Mutating a nanobody against a Pedobacter DUF433 protein

The starting design is a nanobody that sets all three of its CDR loops against a DUF433 domain-containing protein from Pedobacter. Every structure and every effect on binding described here is computed, not measured.

Target sequence, possibly one domain of the full protein: MKSQESKLLERITFIPGLMGGKPTIRGNRFTVIDIMELLSSGMTHEQILEEHPILEADDIKAALVFSTKQLRDEYVSSPVFQTIQKYNFVLKFPAINLQEI

Starting nanobody: QVQLQESGGGSVQAGGSLKLSCAASGRTSDIALMGWFRQAPGQDREFVATITRRGKTEYADSVKGRFTISRDNAKNTGYLQMNSLKPEDTAVYYCAAARSSLSTDEDAFDYWGQGTQVTVSS

Co-folded model of the target and the binder:
Amino acid sequence: MKSQESKLLERITFIPGLMGGKPTIRGNRFTVIDIMELLSSGMTHEQILEEHPILEADDIKAALVFSTKQLRDEYVSSPVFQTIQKYNFVLKFPAINLQEI
Amino acid sequence: QVQLQESGGGSVQAGGSLKLSCAASGRTSDIALMGWFRQAPGQDREFVATITRRGKTEYADSVKGRFTISRDNAKNTGYLQMNSLKPEDTAVYYCAAARSSLSTDEDAFDYWGQGTQVTVSS
Repeated sequence: MKSQESKLLERITFIPGLMGGKPTIRGNRFTVIDIMELLSSGMTHEQILEEHPILEADDIKAALVFSTKQLRDEYVSSPVFQTIQKYNFVLKFPAINLQEI
Repeated sequence: QVQLQESGGGSVQAGGSLKLSCAASGRTSDIALMGWFRQAPGQDREFVATITRRGKTEYADSVKGRFTISRDNAKNTGYLQMNSLKPEDTAVYYCAAARSSLSTDEDAFDYWGQGTQVTVSS
């Protein structure tokens, strides 16, 4: 039986040729970074969903869970750090501005 | 894919009005922002107006008070009502659409129409 977190993470896709291979949402032309930038601009989940009908509520949750795992794994120097470097996710995550640290 | 088709361009005397339409088709769920840009001969393309699905609008200073952008989300169609037209409004007008509502910069727009000519005579 899959956990709720594991089911959410299935929404995150890595497709060569789609958005440069960046983490995307269910194979759409919408990235985890796009969601994080909308959140950091001060939009609520409801506003984001209203403005972007391609998104579902669990997509926003999935982006948050994925981003948290990447940060946690990088902090503890896990194998996931190699995945972050491959997709340049950490360098393009403006909500936490990791580039300034 | 999203396709955008402009209509409603033409010639008008200064002080007149025109209404442009932009019909979107295809994967219209990708569209967050709809907008209008224009390009006069020998000039860079410039921002005119944008509208979000919720109806939040932005306008270039040069058109504020004269132009009104609107959209019908059910028909996937945007509109630009242009009143009090001036010769300097003469340009090719482009409909554009973006998948994110975050930025109105020209490079943030993913989809573009072919353009429609608006000519304003003195």

Numbering runs sequentially along each chain, with no antibody scheme. In CDR1, binder R27 hydrogen-bonds to target N28, and binder A32 rests on target H52. In CDR2, binder T52, R53 and R54 gather around target E51. In CDR3, binder R99 and D110 form salt bridges with target D34 and R29 respectively, while binder S101 and L102 meet target H52 and E37. Each variant is made from the best design so far, called the template, and compared with it.

What do R54W and S100H do together? Binder R54 lies against target Q47, E50 and E51, with a salt bridge to E51, while binder S100 only grazes target L38 and H52. The variant is a far poorer predicted binder, with no reliable placement on the target. Removing a positive charge beside glutamates may be the cause, but the two mutations cannot be separated here.

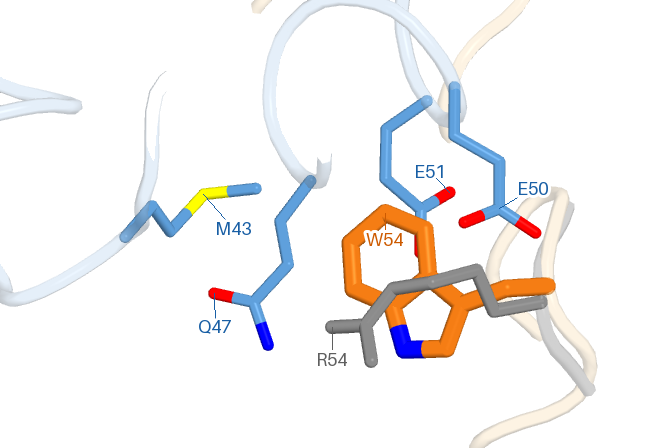
R54W laid onto the template's pose, with the old side chain gray, the new one orange, and target M43, Q47, E50 and E51 blue. Each close-up shows one of several predicted models, with close polar atoms joined by dashes; the text counts only contacts that most of the models share.

What about D30E, which lengthens a CDR1 aspartate that just brushes target I54? The modelled interface improves, and this variant becomes the template. Binder E30 now lies against target R29. The extra methylene probably lets the acidic side chain reach that positively charged arginine.

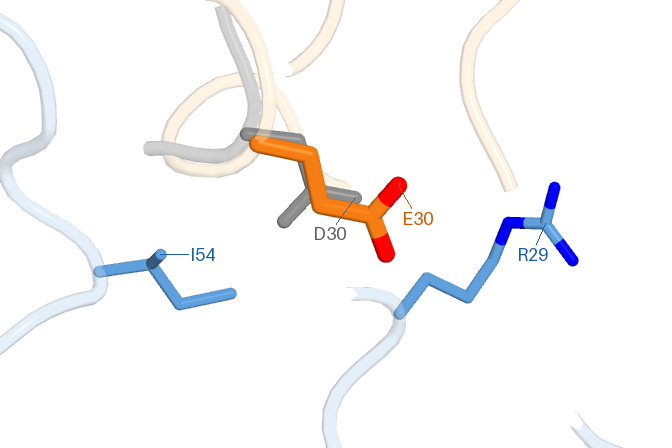
D30E, with target R29 and I54.

How does A32S fare, adding a hydroxyl to the alanine that rests on target H52? It is a poorer predicted binder. Binder S32 hydrogen-bonds to target E51, and binder E30 gains a salt bridge to target R29, but hydrogen bonds from binder T52 to target E51 and from binder S101 to target H52 disappear. The hydroxyl seems to compete with an existing network, costing more than it adds.

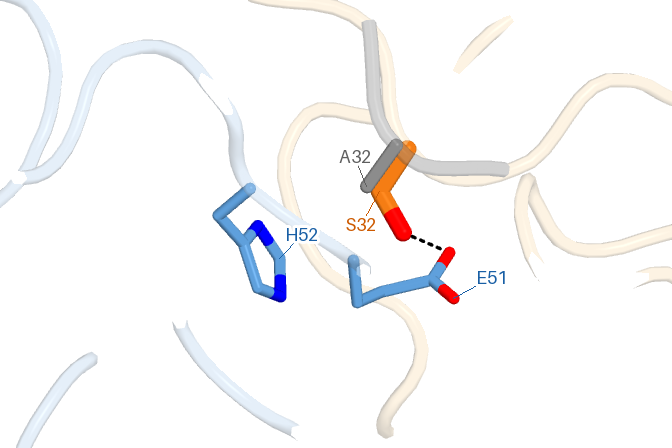
A32S, with target E51 and H52.

What follows from R53F in CDR2? The arginine lies against target E51 and P53 and makes a backbone hydrogen bond with E51. The result is a better predicted binder, and the mutation is carried forward. Binder F53 keeps the same contacts, while binder R99 settles against target R29. A backbone bond needs no particular side chain, and an aromatic ring plausibly suits the nonpolar face of a proline better than arginine does.

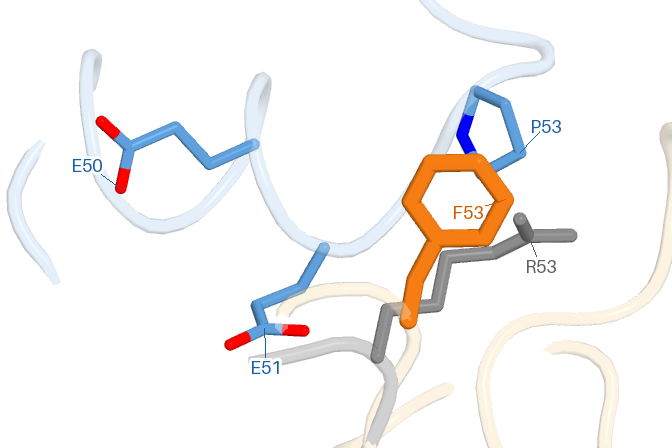
R53F, with target E50, E51 and P53.

What happens when S100A removes the hydroxyl from the CDR3 serine that grazes target L38 and H52? The modelled interface deteriorates sharply. The nanobody sits differently, with its A100 against target F66 and K69. The serine's light contacts do not explain so large an effect, though it may help shape the loop.

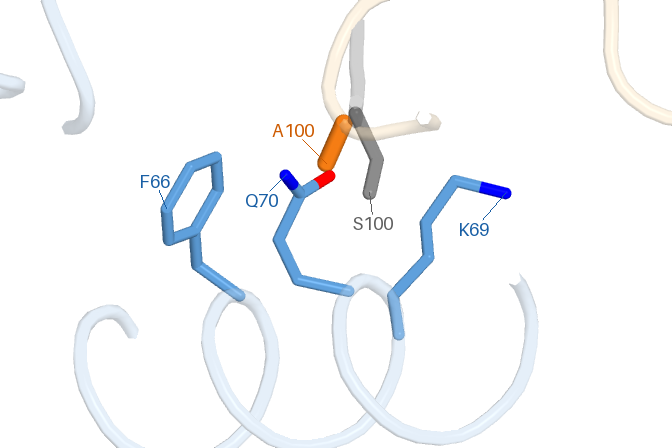
S100A, with the template overlaid on the variant's pose, near target F66, K69 and Q70.

And L102S, at the CDR3 leucine that rests against target E37 and L38? This is a much poorer predicted binder. The nanobody again changes position, leaving its S102 in faint contact with target D73 and E74. A small polar residue probably cannot replace the nonpolar surface that leucine offers the target's helix.

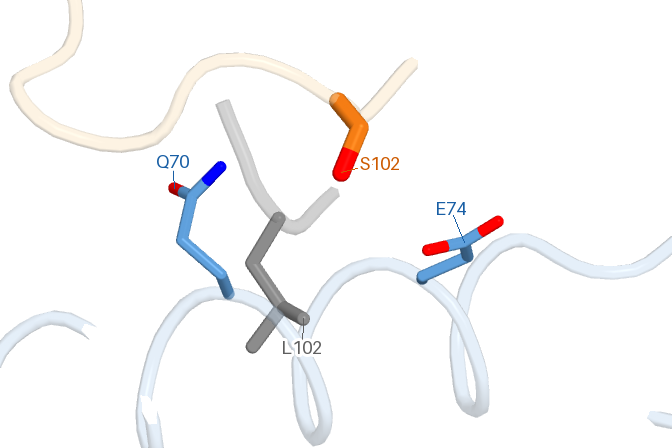
L102S, with the template overlaid on the variant's pose, near target Q70 and E74.

What does T52V do, given that the threonine both touches and hydrogen-bonds to target E51? The modelled interface deteriorates badly, and no dependable binding position emerges. Valine has nearly the same shape, with a methyl in place of the hydroxyl, which suggests that this glutamate needs a polar neighbour.

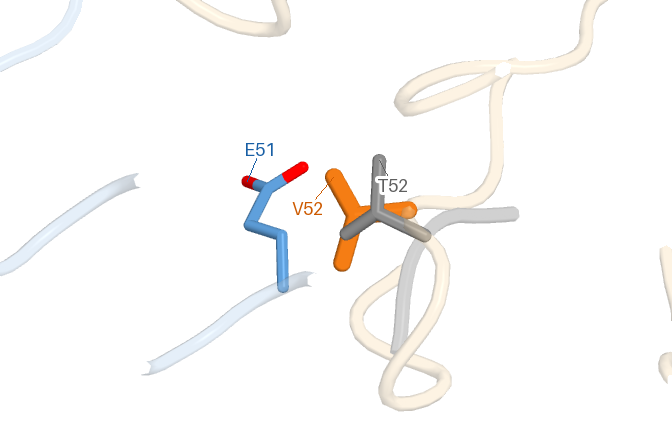
T52V, with target E51.

How does R54N compare with the template, where the arginine lies along target E50 and E51 and now forms its salt bridge with E50? It is a far poorer predicted binder, and its placement is uncertain. Asparagine is polar but short and neutral, so arginine's reach, its charge or both appear to matter.

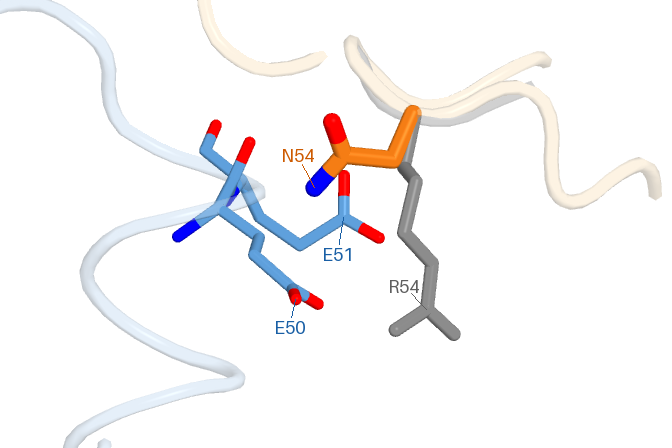
R54N laid onto the template's pose, with target E50 and E51.

What is the effect of E30M? In the current template, the glutamate both leans on target R29 and forms a salt bridge with it. The modelled interface deteriorates greatly, leaving no trustworthy arrangement of the two proteins. Methionine is long and flexible but uncharged, so length alone is apparently not enough.

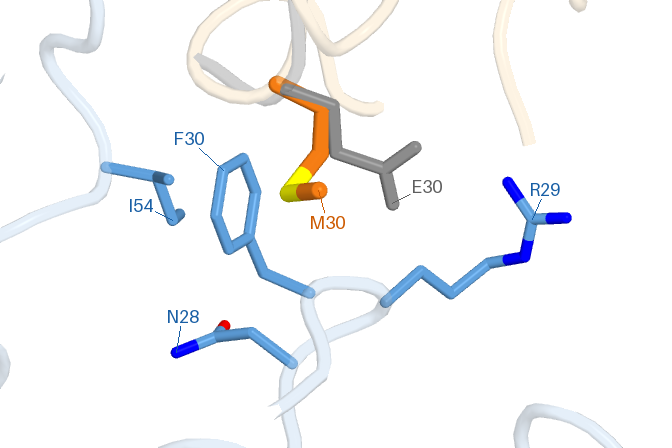
E30M laid onto the template's pose, with target N28, R29, F30 and I54.

What comes of S29W, at a CDR1 serine that only skims target P53 and I54? A much poorer predicted binder results, with no settled position on the target. There may be no room for tryptophan's large ring system, since light contact does not necessarily mean an empty pocket.

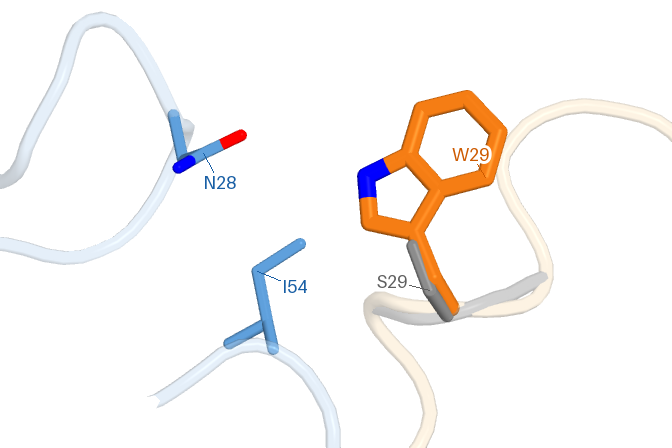
S29W laid onto the template's pose, with target N28 and I54.

How does the design respond to R99Q in CDR3? Binder R99 touches target M19 and R29, hydrogen-bonds to the latter's backbone and forms a salt bridge with target D34, while sitting near the like charge of target R29. The modelled interface deteriorates steeply. Binder Q99 lies against target R29 and F30 and hydrogen-bonds to target D34, and binder Y111 loses its hydrogen bond to target R29. Any relief from repulsion seems outweighed by the loss of arginine's salt bridge and reach.

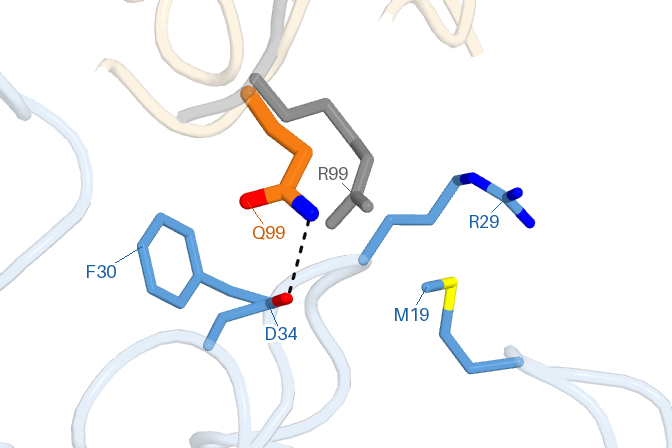
R99Q, with target M19, R29, F30 and D34.

What if E30D restores the original aspartate in place of the glutamate paired with target R29? The variant is a far poorer predicted binder and cannot be placed reliably. The charge is unchanged, which points to reach as the difference. This drop is larger than the earlier gain from D30E, so the effect may depend on the template, which now includes F53.

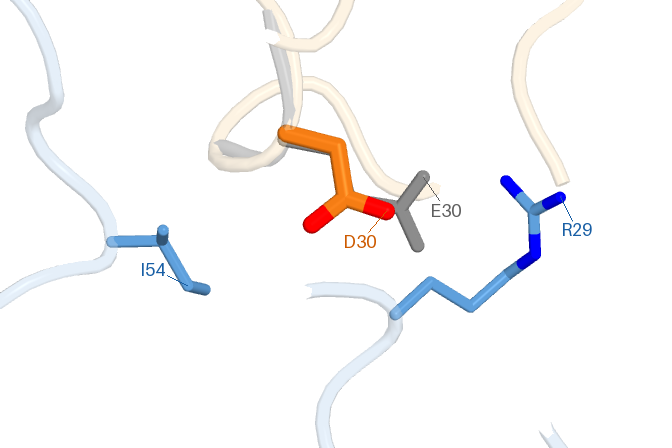
E30D laid onto the template's pose, with target R29 and I54.

What do R54L and L102I bring as a pair? The arginine contacts target E50 and E51, and the leucine target E37 and L38. The modelled interface deteriorates severely, with no clear binding position. Leucine offers the glutamates no charge, and isoleucine branches closer to the backbone than the residue it replaces; either change could be responsible.

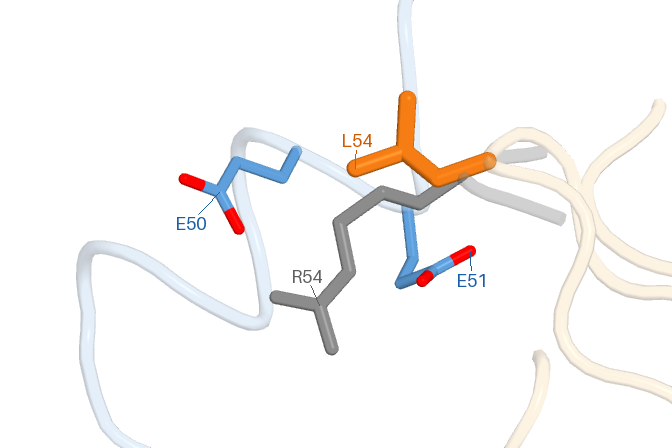
R54L, with target E50 and E51.

How about L102F with Y111L, both in CDR3? Binder L102 rests on target E37 and L38, and binder Y111 hydrogen-bonds to target R29. Together they give a much poorer predicted binder whose position is unresolved. Phenylalanine may crowd the helix, or the target arginine may miss its tyrosine partner, but neither mutation is tested alone.

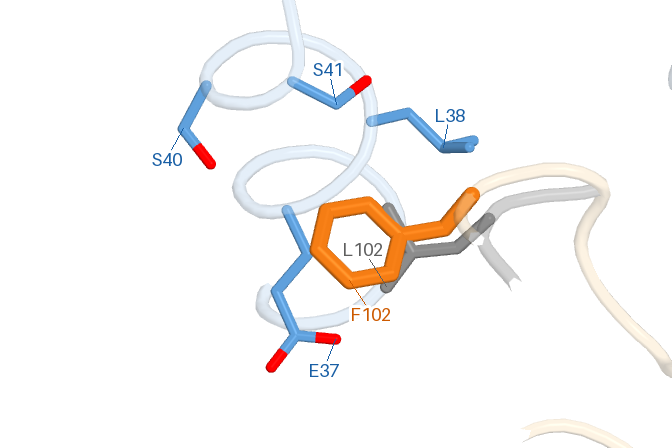
L102F, with target E37, L38, S40 and S41.

What happens when S100R puts a long, charged side chain where serine grazes target L38 and H52? The modelled interface is about as good as before, and the template stays. Binder R100 lies against target F30 and D34 and forms salt bridges with target D34 and E37. Meanwhile, binder R99 leaves target M19, binder L102 leaves target E37, and binder S101 loses a hydrogen bond to target H52. The gains and losses appear to cancel.

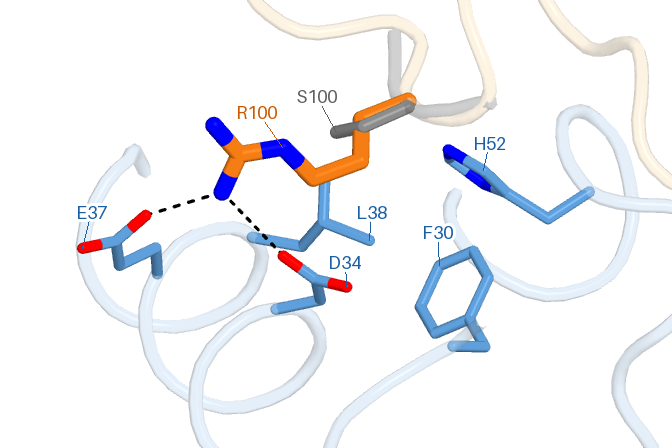
S100R, with target F30, D34, E37, L38 and H52.

What results from combining T52R and Y111W? The threonine hydrogen-bonds to target E51, and the tyrosine to target R29. This variant is a better predicted binder and becomes the template. Binder R52 and W111 lie against those same partners without the hydrogen bonds. Binder E30 gains a hydrogen bond to the backbone of target R29, while binder R99 loses its own and meets target F30. Arginine may suit the acidic surroundings where valine does not, and tryptophan offers the target arginine a broad aromatic face, but neither mutation can be credited alone.

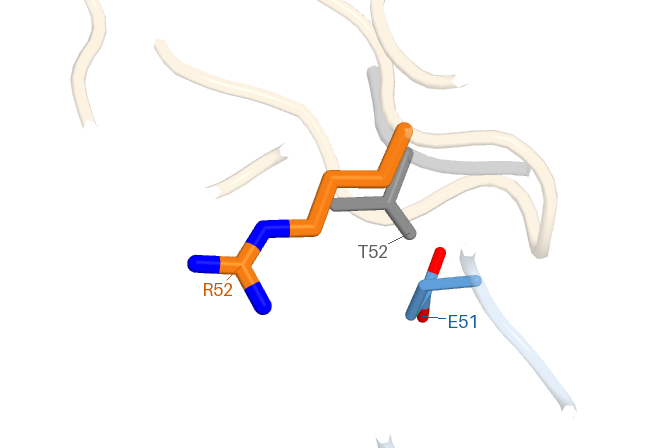
T52R, with target E51.

How do R54Y and L102G fare on this template? Binder R54 still lies along target E50 and E51, and binder L102 against target E37 and L38. The modelled interface deteriorates drastically, and the nanobody has no convincing placement. Tyrosine removes a positive charge, while glycine removes a side chain and may loosen CDR3, so both could contribute.

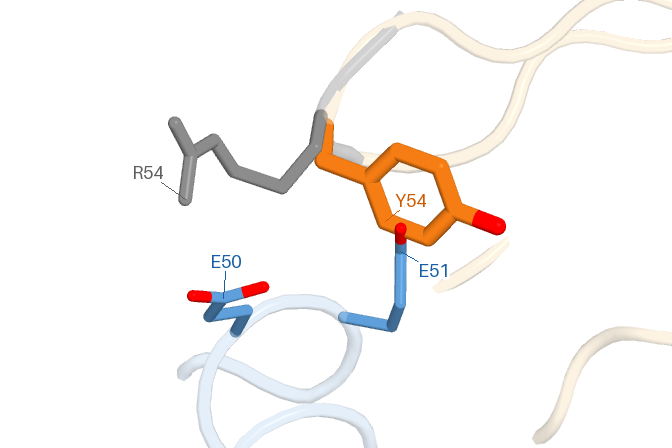
R54Y laid onto the template's pose, with target E50 and E51.

What does E30F do, replacing the glutamate that touches target R29 and hydrogen-bonds to its backbone? It yields a far poorer predicted binder with no reliable position. A phenyl ring can neither accept that hydrogen bond nor complement the arginine's charge, which is the likely reason.

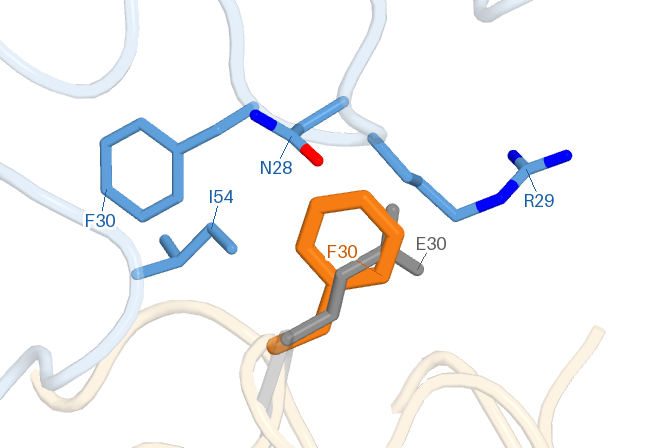
E30F laid onto the template's pose, with target N28, R29, F30 and I54.

What about R99K, at the arginine that contacts target M19, R29, F30 and D34 and forms a salt bridge with D34? The modelled interface deteriorates greatly. Binder K99 keeps the salt bridge but not the packing. Hydrogen bonds from binder R27 to target N28 and between the backbones of binder S29 and target I54 also go, as does the contact of binder W111 with target R29. Charge alone seems insufficient; arginine's flat guanidinium group probably helps seat the surrounding loops.

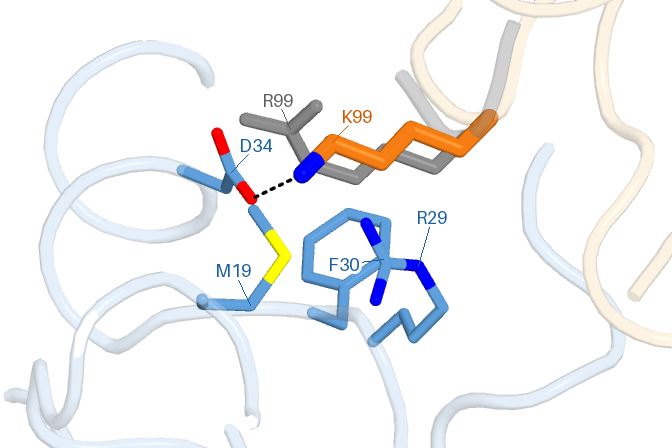
R99K, with target M19, R29, F30 and D34.

The best design overall carries D30E, T52R, R53F and Y111W. It is a far better predicted binder than the starting nanobody, and its interface is modelled with confidence.

Its sequence: QVQLQESGGGSVQAGGSLKLSCAASGRTSEIALMGWFRQAPGQDREFVATIRFRGKTEYADSVKGRFTISRDNAKNTGYLQMNSLKPEDTAVYYCAAARSSLSTDEDAFDWWGQGTQVTVSS

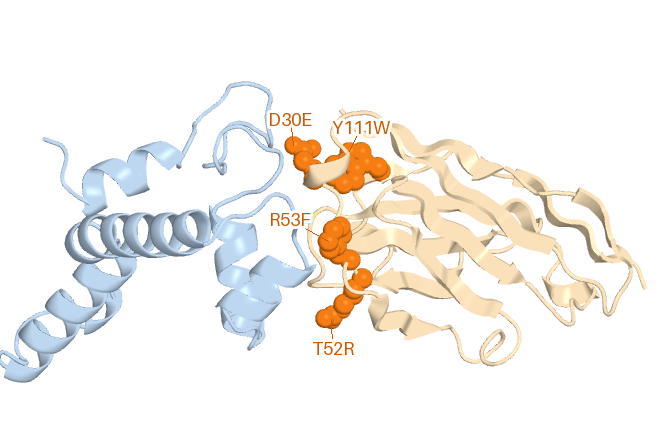
The whole final complex, with the target pale blue, the binder pale orange and the side chains that differ from the start as orange spheres.

The predictions favor a binder that matches both the charge and the shape of this site. Around target R29, F30 and D34, they favor glutamate at binder position 30 and arginine at 99, where even aspartate and lysine, respectively, fall far short. Along target E50, E51 and P53, they favor phenylalanine at binder position 53, arginine at 54 and a polar or positive residue at 52. Binder R52 is favored together with W111, which rests on target R29. Against target E37 and L38, leucine remains the preferred residue at binder position 102, although only serine is tried there in isolation. Binder R27, S29 and S101 complete the modelled interface with hydrogen bonds to target N28, I54 and H52, respectively.

The predictions argue against removing the charge at binder positions 30, 54 or 99, and against valine at 52, a bulky ring at 29, a hydroxyl at 32, alanine at 100 or serine at 102. They also favor judging a mutation by the whole interface, since a new hydrogen bond or salt bridge can bring no gain when it displaces neighbouring contacts.